Side-chain edits in a minibinder against an arsenical resistance operon repressor

The target is an arsenical resistance operon repressor from Bacillales, or possibly one domain of it. The binding site combines a helical surface of polar and hydrophobic residues with neighboring strands and loops, and it carries several arginines.

Target sequence: MNGMKPVEIFKALGNDTRLQILEWLKDPEKHFSPQPEEVSDFQQAGVCVTQFHKKLNVTQSTASQHLTILLRAGLVTAKRHGRWTYYKRNEEAFHQLKGMIEHDV

The starting design is a helical minibinder of 79 residues: MKKKISKELAEKLVEFIKEIMAQVDPELAEEASEELRKALESGKLSEFNLILAIVAAEDGYAEGVLTEEEFEALMDALQ

Modelled complex:
């Protein structure tokens, strides 16, 4: 059981900003600036929260809330490195979502 | 949670999260803030609630909602 809750997932996806975040996270090397050496590998570390608010041109708290909605839905994962939180797209969640759409919706 | 924070500081953090999230998703703002309140009262934070609290503390400090003393108290308790 993947633990996914369909209503939370569809609510999280029902926003243009969050869809844009997820699109960028498909290939973060093409979309985000280089990060310090300890977190330079986006596949391992993820993308720092500070990069999202700059790219979206919104406050940090607004970007954080969008990422929190995605995190609660399981569509991204989060890790801390030092003082900052880093986010990755949760590819397993999207694999499971594809199956749910094909068979249950 | 390693240390307790005051009830007043916990409430301040919960209300900040509620206010900011209400601008994005009002229904989730109520649910998420209440879940966090219960977690802070019990001292048992899930990985999600821990991340939420830490991020909110950093955002609140950056935006002037929290004093430096309040921010440091939150970070000491949450880490």

All structures and binding effects described here are computed predictions, and none is an experimental measurement. Each mutant is made from the working design, meaning the best design so far, and is compared with it.

Mutant 1. The edit is aspartate 59 to glutamate, in the binder's third helix. Asp59 hydrogen-bonds to the target's Gln60 and Ser64 and rests against Gln60 and Ser61. After this edit, the binder is predicted to hold the target far more loosely than the working design does. The mutant cannot be placed reliably on the target, so its contacts are unknown. Glutamate keeps the charge but adds a carbon, which may push the carboxylate past its partners.

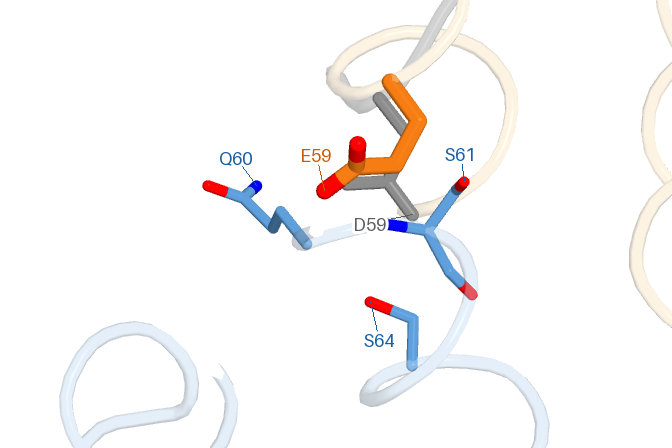
Aspartate 59 to glutamate, laid onto the earlier design's pose, with the old side chain in gray, the new one in orange and the target's Gln60, Ser61 and Ser64 in blue. Dashes in these pictures mark polar contacts in a single prediction; the description keeps to bonds found in a majority of the models.

Mutant 2. Changing the binder's aspartate 59 to asparagine puts a neutral amide of similar size in place of the acid that bonds to the target's Gln60 and Ser64. This mutant's predicted affinity sinks below that of the working design. Again no dependable structure emerges. Size alone seems insufficient, perhaps because a carboxylate accepts hydrogen bonds through both oxygens, while an amide trades one of them for a donor.

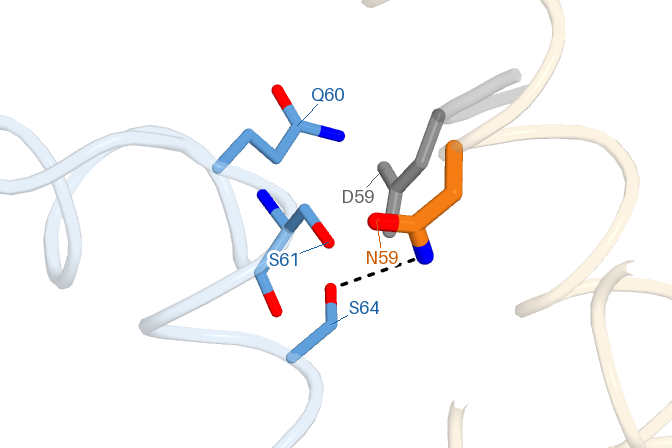
Aspartate 59 to asparagine, with the target's Gln60, Ser61 and Ser64.

Mutant 3. Binder Glu63, also in the third helix, hydrogen-bonds to both the backbone and the side chain of the target's Ser61. Changing glutamate 63 to serine gives what is expected to be a far poorer binder than the working design. Its position on the target is uncertain, but serine is probably too short to make the same bonds.

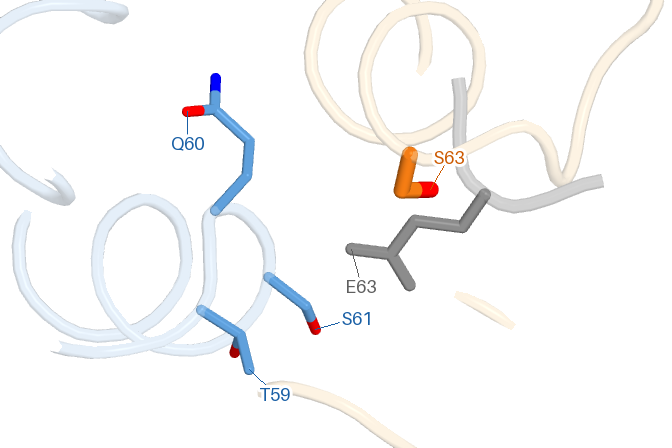
Glutamate 63 to serine, with the target's Thr59, Gln60 and Ser61.

Mutant 4. The edit is glutamate 27 to glutamine, in the binder's second helix, where Glu27 forms a salt bridge with the target's Lys11. The prediction reads as no real difference in affinity. Gln27 only grazes the lysine, which suggests that the bridge contributes little, as is common for charge pairs exposed to water. The starting design remains the working design.

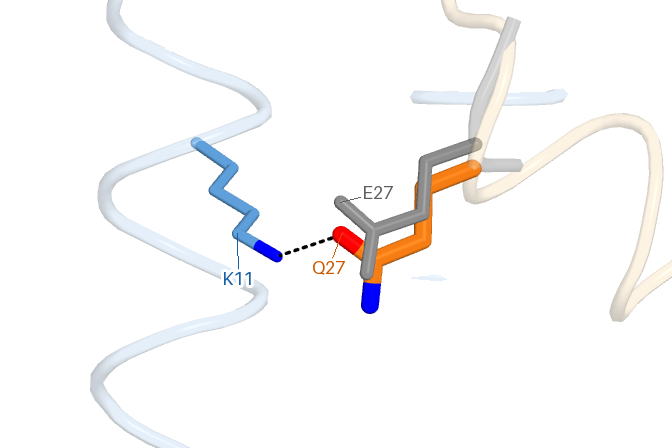
Glutamate 27 to glutamine, with the target's Lys11.

Mutant 5. The edit is alanine 32 to tryptophan, in the binder's second helix. Ala32 makes only glancing contact with the target's Arg72. With tryptophan in place, the target is predicted to be engaged far better than by the working design. Trp32 lies against the target's Thr68, Ile69 and Arg72, and its broad ring probably fills space that a methyl group leaves empty. Binder Met21 and Leu28 lose contact with Thr68 and Arg72, respectively, while binder Glu63 settles against the target's Ser61 and gains a hydrogen bond to the backbone of Gln60. This mutant becomes the working design.

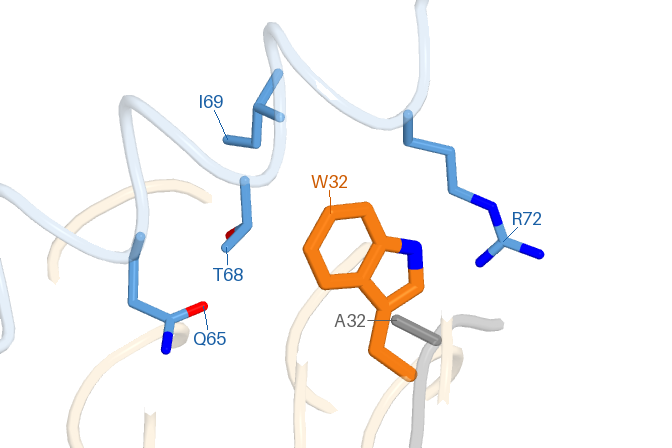
Alanine 32 to tryptophan, with the target's Gln65, Thr68, Ile69 and Arg72.

Mutant 6. Changing aspartate 59 to serine shortens the binder side chain that meets the target's Gln60, Ser61 and Ser64. After this edit, the modelled binder holds on more loosely than the working design does. Ser59 still touches Ser61 and bonds to Ser64, but no longer reaches Gln60. Elsewhere, binder Glu58 gains contacts with target Thr85, and binder Glu68 pairs with target Arg83. These gains apparently cannot replace the carboxylate.

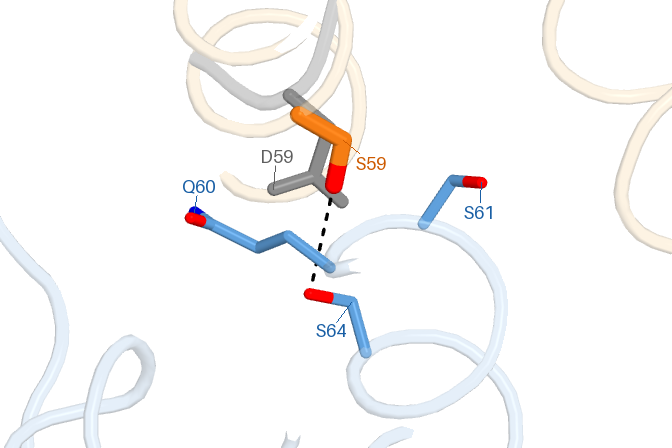
Aspartate 59 to serine, with the target's Gln60, Ser61 and Ser64.

Mutant 7. The edit is valine 55 to tyrosine, in the binder's third helix, where Val55 sits against the target's strand residue Thr85. This mutant's computed affinity falls far below that of the working design. There is no trustworthy model of its contacts, though a plausible explanation is that the large ring cannot fit where the compact valine does.

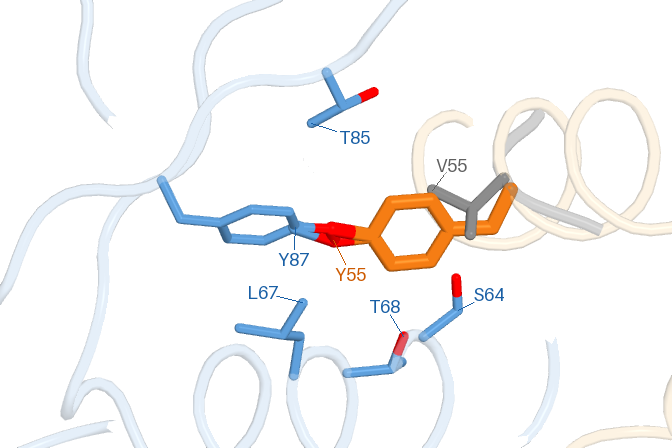
Valine 55 to tyrosine, with the target's Ser64, Leu67, Thr68, Thr85 and Tyr87.

Mutant 8. In the working design, Tyr61 of the third helix leans on Arg83, in a loop of the target. Changing tyrosine 61 to arginine is predicted to make a much poorer binder. How this mutant would sit is unclear, but placing one positive charge beside another probably causes repulsion.

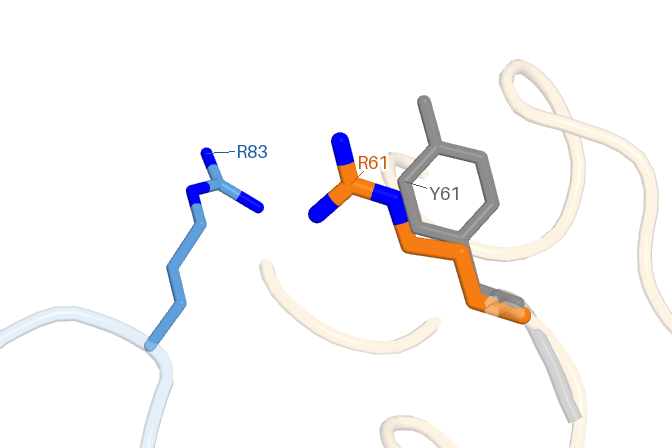
Tyrosine 61 to arginine, with the target's Arg83.

Mutant 9. The edit is tyrosine 61 to glutamate, replacing the same binder ring that rests on the target's Arg83. Here the prediction points to a gain in affinity. Glu61 forms a salt bridge with Arg83. Together with the arginine mutant, this suggests that the sign of the charge matters at this position. Glu61 joins Trp32 in the working design.

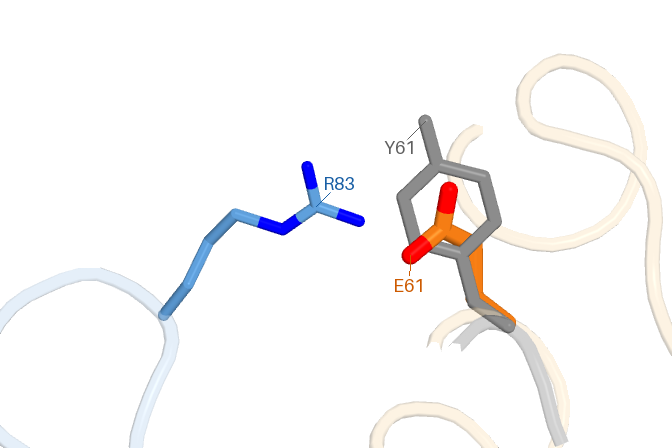
Tyrosine 61 to glutamate, with the target's Arg83.

Mutant 10. The edit is isoleucine 17 to glutamine, in the binder's first helix. Ile17 has no consistent contact with the target. With glutamine in place, the target is expected to be engaged better than by the working design. Gln17 just brushes the target's Gln65, and binder Glu68 gains a salt bridge with target Arg83. That faint touch and that indirect change do not clearly explain the result. The edit is carried forward.

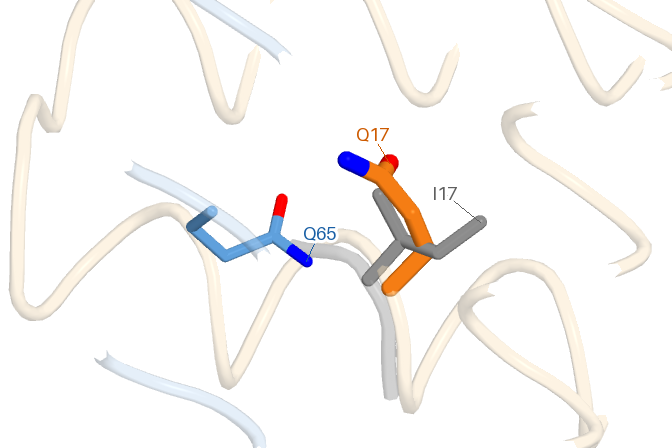
Isoleucine 17 to glutamine, with the target's Gln65.

Mutant 11. The edit is methionine 75 to glutamate, in the binder's fourth helix, where Met75 lies along the target's Arg80. After this edit, the binder is predicted to hold on about as tightly as the working design does. Glu75 makes a salt bridge with Arg80, while binder Glu63 loses some contact with target Ser61. Arg80 already pairs with binder Glu58, so a second acid may add little. Met75 stays.

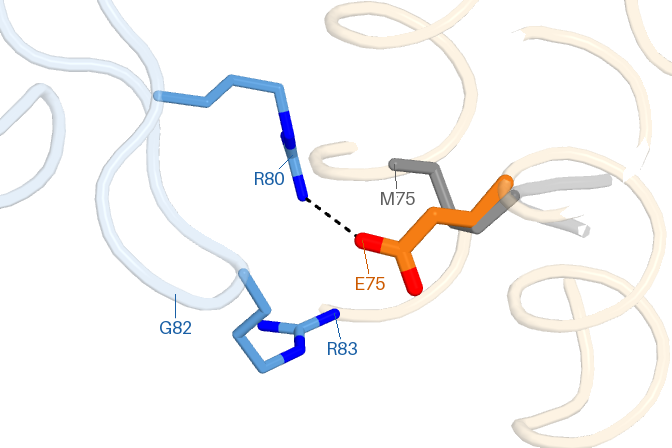
Methionine 75 to glutamate, with the target's Arg80, Gly82 and Arg83.

Mutant 12. Changing the binder's aspartate 59 to phenylalanine puts an aromatic ring where the acid bonds to the target's Gln60 and Ser64. This mutant's predicted affinity drops below that of the working design. Phe59 touches the target's Val49, Gln60, Ser61, Ser64 and Trp84, but the hydrogen bonds are gone, and binder Val55 and Glu58 lose contacts with target Thr85. Wider contact seems a poor trade for well-matched polar bonds.

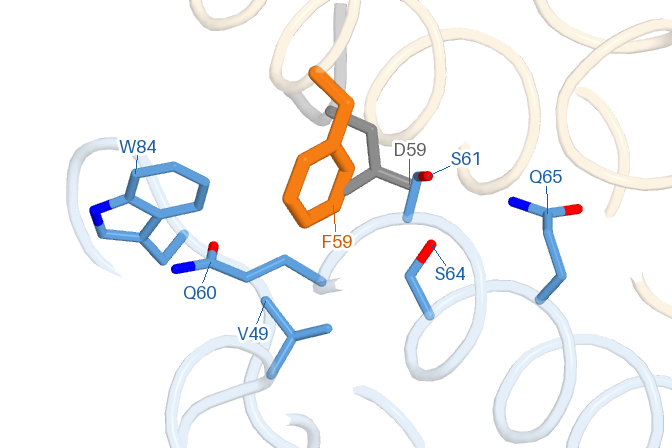
Aspartate 59 to phenylalanine, with the target's Val49, Gln60, Ser61, Ser64, Gln65 and Trp84.

Mutant 13. Binder Phe71, in the fourth helix, rests against the target's Arg83. Changing phenylalanine 71 to aspartate gives a binder computed to be on par with the working design. Asp71 forms a salt bridge with Arg83, while binder Glu68 loses its own. One charge pair appears simply to replace another, and the edit is not kept.

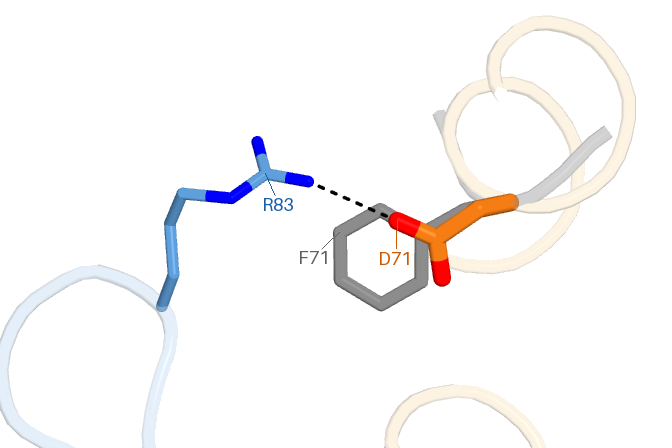
Phenylalanine 71 to aspartate, with the target's Arg83.

Mutant 14. The edit is leucine 52 to tyrosine, in the binder's third helix, where Leu52 contacts the target's Thr68. The prediction suggests no real change in affinity. Tyr52 keeps that contact and hydrogen-bonds to target Gln65. Binder Phe16 and Phe48 come against the target's Ser61 and Thr68, respectively, but the bridge from binder Glu68 to target Arg83 disappears. These changes may cancel out, and Leu52 stays.

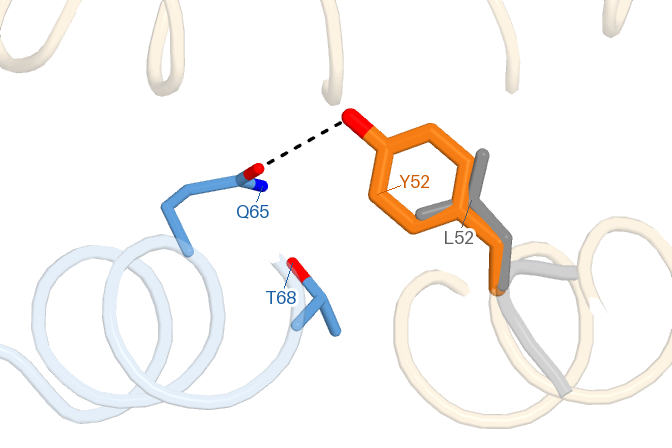
Leucine 52 to tyrosine, with the target's Gln65 and Thr68.

Mutant 15. Changing aspartate 59 to leucine replaces the binder's hydrogen-bond partner for target Gln60 and Ser64 with a similarly branched hydrocarbon. After this edit, the binder is expected to hold the target more loosely than the working design does. Leu59 still touches Gln60 and Ser61, but its side chain cannot hydrogen-bond, which probably accounts for the loss. Binder Val55 and Glu58 also give up contacts with the target strand carrying Trp84 and Thr85.

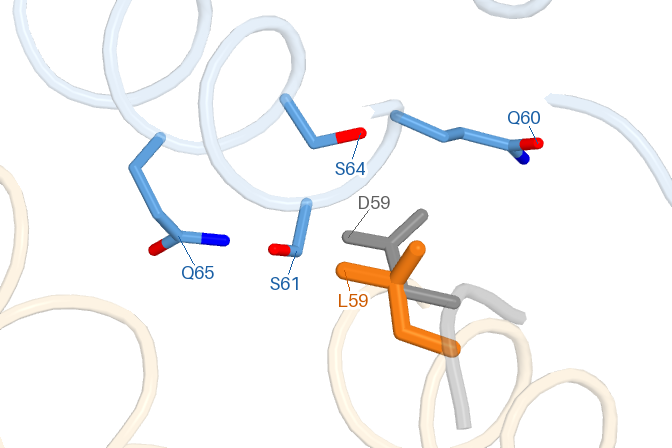
Aspartate 59 to leucine, with the target's Gln60, Ser61, Ser64 and Gln65.

Mutant 16. The edit is isoleucine 54 to alanine, in the binder's third helix, where Ile54 meets the target's Arg80. After this edit, the predicted hold on the target is about as tight as the working design's. Ala54 still reaches Arg80, although binder Glu63 loses some contact with target Ser61. The extra bulk of isoleucine seems to contribute little, and the working design is unchanged.

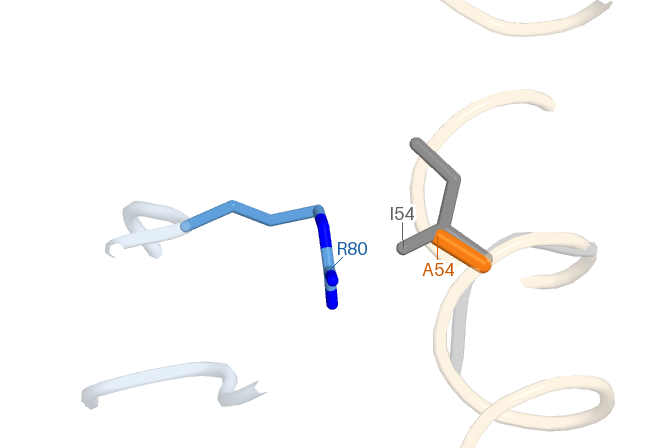
Isoleucine 54 to alanine, with the target's Arg80.

The best design of the series is mutant 10, which combines alanine 32 to tryptophan, tyrosine 61 to glutamate and isoleucine 17 to glutamine. It is predicted to bind far better than the starting design, and its interface is modelled with confidence.

Final sequence: MKKKISKELAEKLVEFQKEIMAQVDPELAEEWSEELRKALESGKLSEFNLILAIVAAEDGEAEGVLTEEEFEALMDALQ

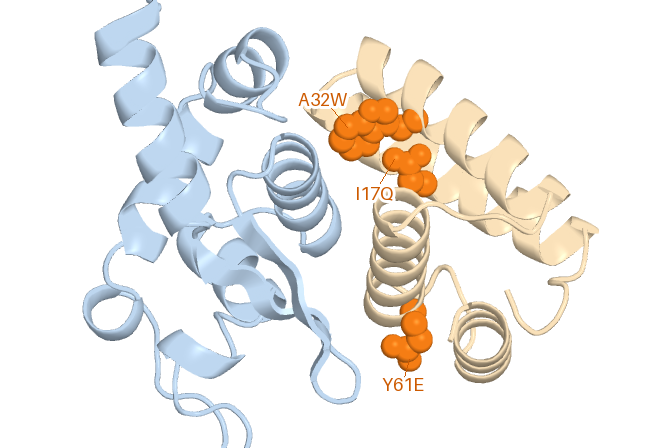
The whole final complex, with the target in pale blue, the binder in pale orange and the side chains that differ from the start as orange spheres.

Against the target's Gln60, Ser61 and Ser64, the predictions favor carboxylates of suitable reach: aspartate at binder position 59 and glutamate at 63. Asp59 outranks every replacement tried, whether longer, shorter, neutral or hydrophobic. Over the target's Thr68, Ile69 and Arg72, they favor a large side chain, tryptophan, at binder position 32. Binder Ile20, Met21, Val24, Leu28, Phe48 and Ile51 supply further nonpolar contact with the helical surface, though none is tested by an edit. Glutamine is preferred to isoleucine at binder position 17, for unclear reasons.

Near the target's Arg83, the predictions favor an acid at binder position 61. Binder Glu35 and Glu58 pair with the target's Arg72 and Arg80, while extra acids at 71 or 75, beside arginines that already have partners, bring no expected gain. Binder positions 27, 52 and 54 also tolerate the edits tried. The changes to avoid in the binder, by these predictions, are a positive charge at 61, a bulky ring at 55, a short neutral side chain at 63 and the loss of aspartate at 59.